# Side-chain replacements in a minibinder against a response regulator receiver domain

The starting design was an 81-residue minibinder that sat with its third strand and first helix against a response regulator receiver domain protein from Roseimaritima ulvae.

Target sequence: MVTNRVVRTVIVDAQLDAYRALPLGEAESSGLTLLDSGRAALQHSAIEPIEQWLINIHLPDMSGLELFRMLHTRHPKARFVLVGDVYQAEEERQTRTWGAAGYLCKPPQAWWLEPLQAEQRSDDGHPGISKPQSASPHRRQQS

Starting binder: MSRKLTAVLRRVKDPNGEERYRVEFYLDDELLSQIELDGDVSEEEIAEAIRDHAEMLKAMKLGADVELTVEDDLELPVELR

The two are predicted to dock like this:
């Protein structure tokens, strides 16, 4: 049975028409806010808690990676996905290094906005020597 | 049970006629994602991009029980598999 939970999602992208054209269900549509700048995103984040952010790296007023870092610091439990207009390996690497949940490239797909259920337990940290505060600090277990 | 993520590598042309690579990622028979790379990237760079993007898709949506298979019209190094 599919959950009907509404996940509050914000998309930050200067080109919003492709997202408006997606064939979204009611739950996805009702939880979706579209913003066209980093400043708008920062203002919005101060008003209500957002569970998921999709942020285009190329925003008109700031880098989406810089926006991600600012928002991530204030909202460490929110899920962040970075969006590229065209695939760039460096952007995917930076996204992973900085601890975002993922990197996707246009054109947008409806599944981008589904409630993400593939949250991995950060678990035993096998691949994670990455910089983020990986959930690999299993000090409690290894005392 | 393992599902298969298939990366299909193709050579394509951009609107300016310059050659590029496109990788289409299918989960079973459904197109899930695609990326494009400059035509001048090395085979090692192509392999790395495919593996990195597949790992990202696993982390975002697919979970750990997904095996990557690469199919191509090109002669790529075996280690892409």
């Amino acid at each position: 049975m599919v959950t009907n939970r509404v996940v509050r999602t914000v998309i930050v992208d200067a080109q919003l028409d492709a997202y408006r054209a997606l064939p979204l269900g009611e739950a996805e549509s009702s939880g979706l806010t579209l913003l066209d700048s980093g400043r708008a995103a920062l203002q919005h984040s101060a008003i209500e808690p957002i569970e998921q952010w999709l942020i285009n790296i190329h925003l008109p007023d700031m880098s989406g990676l810089e926006l991600f870092r600012m928002l991530h610091t204030r909202h460490p439990k929110a899920r962040f996905v970075l969006v590229g207009d065209v695939y760039q390996a460096e952007e995917e690497r930076q996204t992973r290094t900085w601890g975002a949940a993922g990197y996707l490239c246009k054109p947008p797909q409806a599944w981008w906005l589904e409630p993400l259920q593939a949250e991995q337990r950060s678990d035993d940290g096998h691949p994670g020597i990455s910089k983020p505060q990986s959930a690999s600090p299993h000090r409690r277990q290894q005392s | 049970m393992s599902r298969k993520l298939t990366a299909v590598l193709r050579r394509v042309k951009d609107p300016n006629g310059e050659e590029r690579y496109r990788v289409e990622f299918y989960l079973d028979d459904e197109l899930l994602s695609q990326i494009e790379l400059d035509g001048d990237v090395s085979e090692e760079e192509i392999a790395e991009a495919i593996r990195d993007h597949a790992e990202m898709l696993k982390a975002m949506k697919l979970g750990a029980d997904v095996e990557l298979t690469v199919e191509d019209d090109l002669e790529l190094p075996v280690e892409l598999r």

On the binder's strand, L32 lay against target W111 and made a backbone hydrogen bond to it, while I35 and L37 met target Y87. From the binder's helix, A49 also touched Y87 and H53 hydrogen-bonded to E92. Binder M56 and M60 covered a stretch of the target's strands, including G102, Y103 and L104. Binder L57 and K61 rested on W111, with K61 also forming a salt bridge to E114.

Nothing was tested at the bench, so all structures and outcomes here are computed predictions. Each candidate was compared with the baseline, meaning the best design up to that point.

## 1. E36D

E36D was far superior to the starting design by the score. On the binder's strand, glutamate had only grazed target Y87; aspartate grazed both V86 and Y87, and the binder settled differently. The replacement kept the charge and removed one methylene, but such faint contacts did not explain so large a gain. This candidate became the baseline.

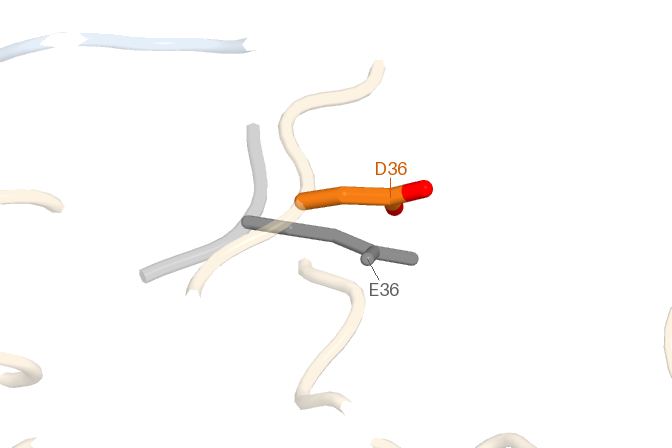
E36D, with the old side chain gray and the new one orange; target residues, blue in close-ups, are too distant to appear here. Here and below, any dashes link polar atoms that lie close in one sampled model; the description keeps to bonds found in a majority of the models.

## 2. L32Y

By the score, L32Y was far inferior. Like leucine, tyrosine lay against target W111 and made the backbone hydrogen bond, but the binder moved. The larger, more rigid ring may have fitted poorly beside the tryptophan, so that keeping the same partner was not enough. L32 stayed.

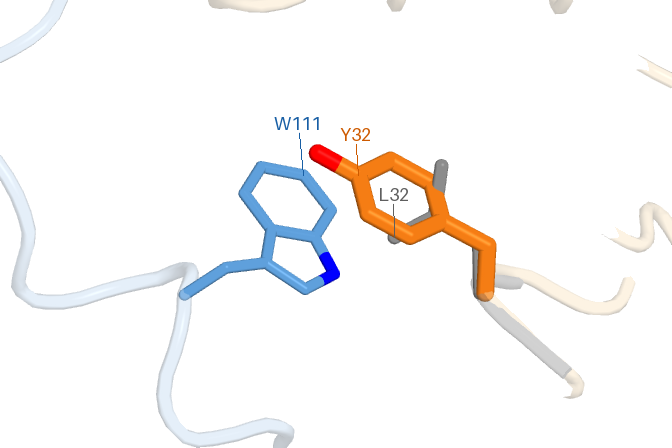
L32Y beside target W111, with the old binder superimposed on the new pose.

## 3. L37Q

L37Q scored about level with the baseline. Glutamine took over leucine's contact with target Y87, and as the binder repositioned, its L31 reached target Q109. An amide can lie against an aromatic ring, so this strand position apparently tolerated some polarity. The replacement was not kept.

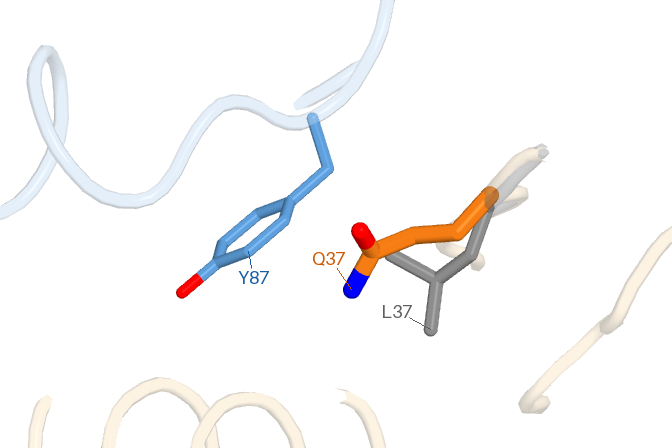
L37Q next to target Y87.

## 4. L57I

The score rated L57I inferior, and it was dropped. Leucine had rested on target W111 from the binder's helix, whereas isoleucine found no consistent partner. The binder shifted, with its L31 picking up target Q109. Moving the branch closer to the backbone probably cost this side chain its reach to the tryptophan.

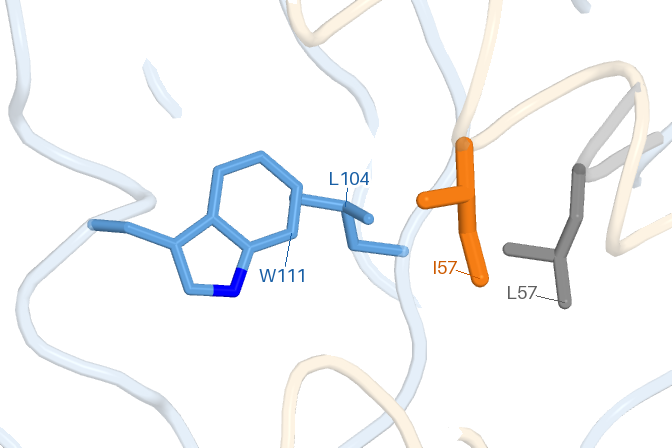
L57I with target L104 and W111.

## 5. D52V

D52V came out far inferior by the score. Aspartate on the binder's helix had sat near target E92, two negative charges together. Valine removed that pairing and pressed against E92, while the binder's placement changed. Its branched, nonpolar side chain may have suited neither the helix nor the charged neighbor. The baseline kept D52.

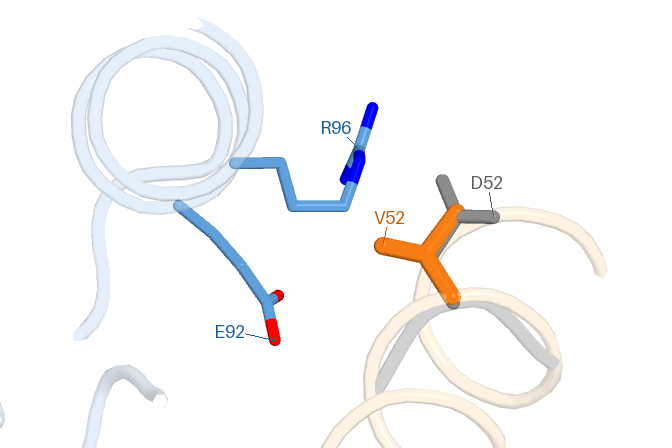
D52V near target E92 and R96, with the old binder overlaid on the new pose.

## 6. M56F

With M56F, the design was inferior by the score. Methionine had contacted target E92, R96, G102 and Y103; phenylalanine kept these and added T95 and A101. The binder also moved, bringing its L31 to Q109 and its M60 to W111. Despite the wider contact, a stiff ring probably fitted this surface less well than flexible methionine, which was retained.

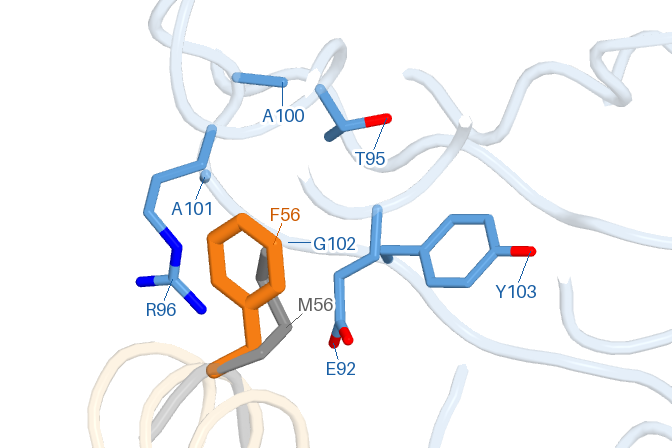
M56F among target E92, T95, R96, A100, A101, G102 and Y103, with the old binder superimposed on the new pose.

## 7. H53D

H53D was far inferior by the score and was discarded. Histidine had hydrogen-bonded to target E92, but with aspartate the binder could not be placed reliably at all. A plausible reason was that a possible hydrogen-bond donor had given way to a carboxylate, which would repel E92, right beside the already acidic binder D52.

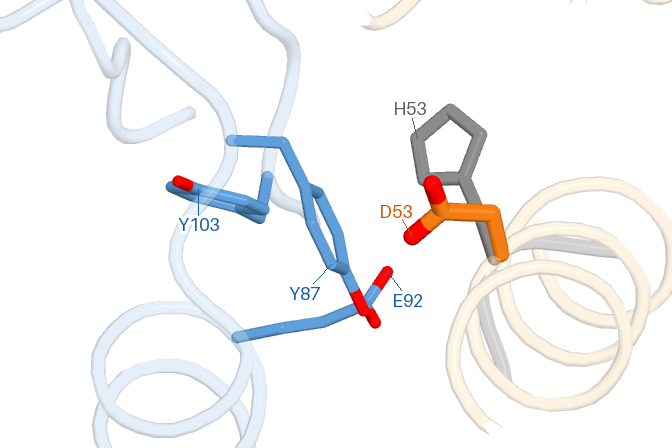
H53D near target Y87, E92 and Y103, with the variant laid onto the earlier design's pose.

## 8. E48I

The score hardly distinguished E48I from the baseline. Neither glutamate nor isoleucine at this helix position held a lasting contact with the target, although the binder's placement changed. The added hydrophobic surface seemingly had nothing to bury itself against, and E48 remained.

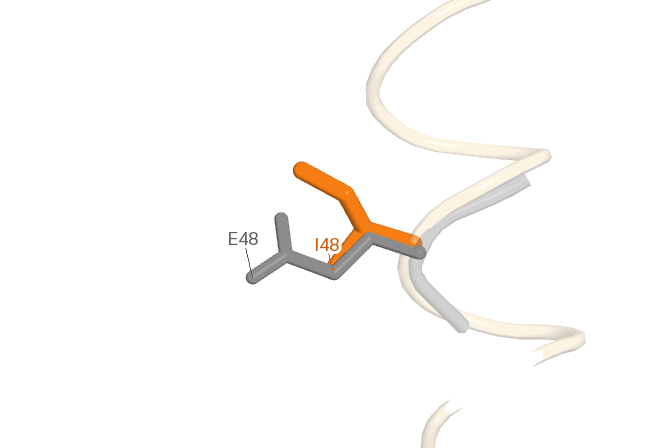
E48I, with the old binder overlaid on the new pose and no target residue near enough to draw.

## 9. L37A

L37A proved far inferior by the score, so leucine stayed. Alanine lost the contact with target Y87, and the binder changed position. Since glutamine had been tolerated here, the trouble was more likely lost reach than reduced hydrophobicity: a lone methyl group could not span the gap to the ring.

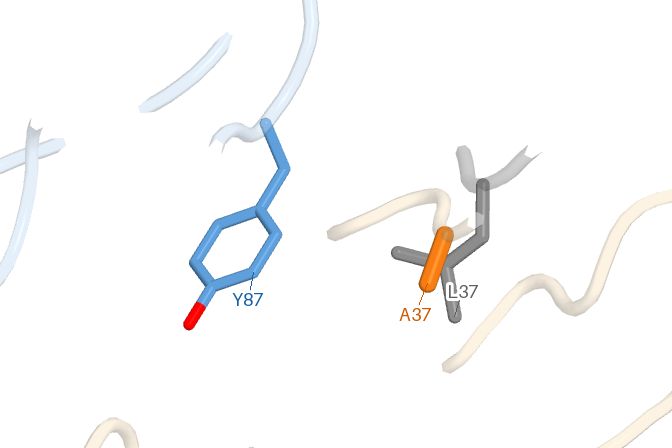
L37A and target Y87.

## 10. L37M

By the score, L37M was inferior and was also set aside. Methionine touched target Y87 just as leucine had, so the contacts left the loss unexplained. Taken together, the replacements here suggested that reaching Y87 was needed but not sufficient, with side-chain shape perhaps mattering too.

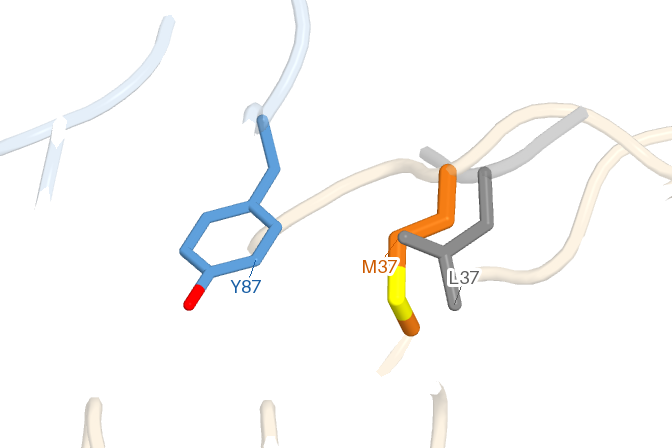
L37M against target Y87.

## 11. I35L

I35L left the score essentially unchanged. On the binder's strand, leucine preserved isoleucine's contact with target Y87 and added one with C105. Either branched hydrocarbon seemed adequate beside the ring, and the extra contact brought no clear advantage. I35 was retained.

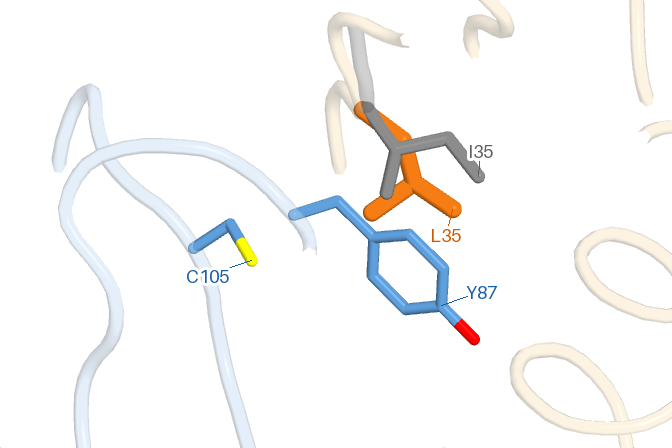
I35L with target Y87 and C105.

## 12. E48R

E48R was neither superior nor inferior by the score, and was not adopted. Arginine, like glutamate, made no persistent contact with the target. With negative, hydrophobic and positive side chains all faring alike, this position appeared to lie outside the working interface.

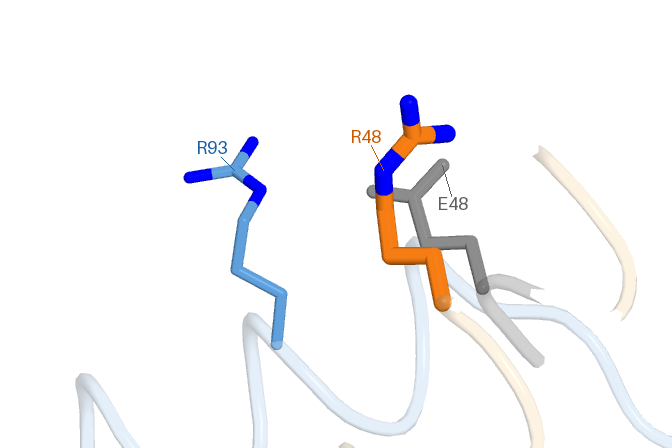
E48R and target R93.

## 13. E55R

The score put E55R far below the baseline. Glutamate on the binder's helix had only brushed target R96, and arginine had no stable partner. In the altered pose, binder M60 reached target W111 and binder D52 was no longer close to E92. Swapping a negative charge for a positive one near R96 may have turned attraction into repulsion, though the original contact was faint. E55 stayed.

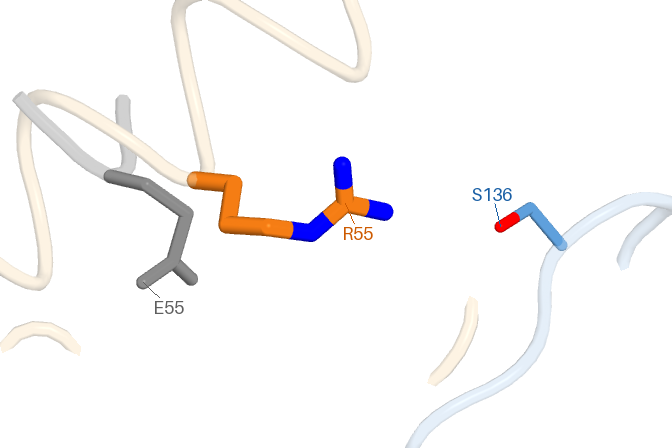
E55R and target S136, with the old binder superimposed on the new pose.

## 14. S33N

S33N was superior by the score. Serine had made no regular contact from the binder's strand, whereas asparagine lay against target L104 and hydrogen-bonded to the backbone of C105. As the binder resettled, its L31 met target Q109, its L32 gained a backbone hydrogen bond to W112, and its I35 touched C105.

The longer amide probably reached a backbone group that serine could not, helping to seat the whole strand. This candidate, carrying E36D and S33N, became the baseline.

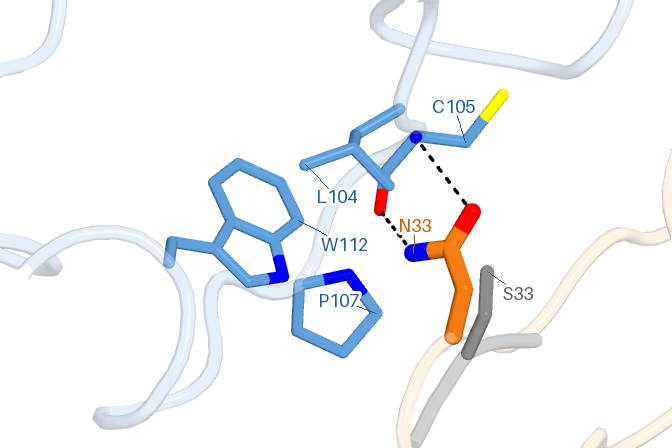
S33N among target L104, C105, P107 and W112, with the old binder overlaid on the new pose.

## 15. L31F

L31F roughly tied with the new baseline by the score. Phenylalanine kept leucine's contact with target Q109, but the binder shifted, losing the hydrogen bond from its L32 to W112 and the contact between its I35 and C105. Those two interactions therefore seemed not to be decisive alone. The replacement was left out.

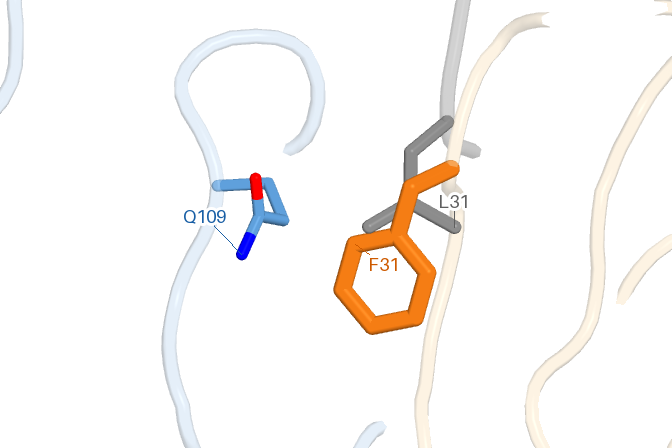
L31F beside target Q109.

## 16. D52A

D52A made no real difference to the score and was not carried forward. Aspartate had sat near target E92 and made a backbone hydrogen bond with R96; alanine only skimmed Y87, E92 and R96. Any relief of repulsion may have been offset by the lost bond. Alanine's tolerance, though on a different baseline, suggested that valine had suffered from its shape rather than from losing the charge.

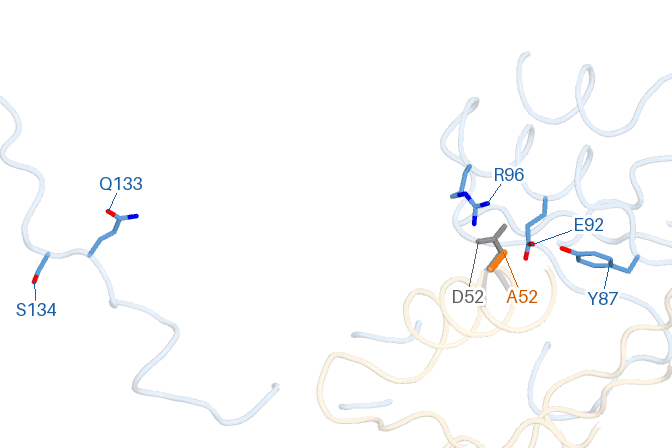
D52A with target Y87, E92, R96, Q133 and S134.

## What this target wants from a binder

The best design combined E36D and S33N. It was far superior to the start by the score, and its interface was predicted with confidence.

Final binder: MSRKLTAVLRRVKDPNGEERYRVEFYLDDELLNQIDLDGDVSEEEIAEAIRDHAEMLKAMKLGADVELTVEDDLELPVELR

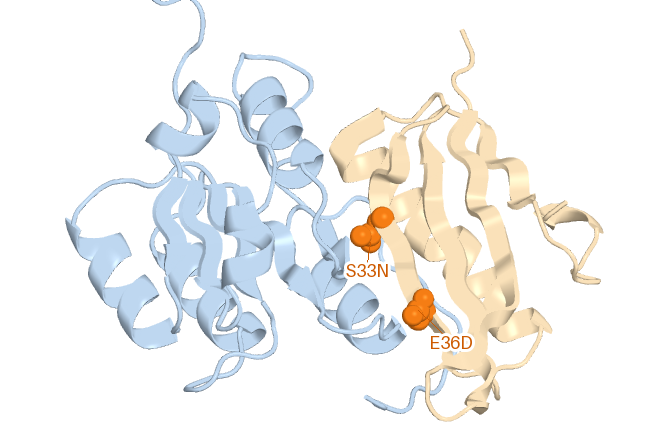
The final complex, with the target pale blue, the binder pale orange and the side chains that differ from the start as orange spheres.

Along the binder's strand, the predictions favored leucine at 32 against target W111 and asparagine at 33 to reach L104 and the C105 backbone. Target Y87 was well served by isoleucine or leucine at binder 35 and leucine or glutamine at 37. Aspartate was strongly preferred to glutamate at 36, for reasons that remained unclear.

Along the binder's helix, they favored histidine at 53 facing target E92, glutamate at 55 near R96, and flexible methionine at 56 over G102 and Y103. Leucine was preferred at 57, although it had no consistent target contact in the final model. Binder M60, against V81, G102 and L104, and K61, against W111, also carried the interface but were never varied.

The predictions argued against the aromatic rings tried at binder 32 and 56, branching next to the backbone at 52 and 57, and alanine or methionine at 37. They also disfavored an acid at 53 and arginine at 55, each near a target residue of like charge. Position 48 tolerated both replacements tried, and extra contacts alone did not reliably improve predicted binding.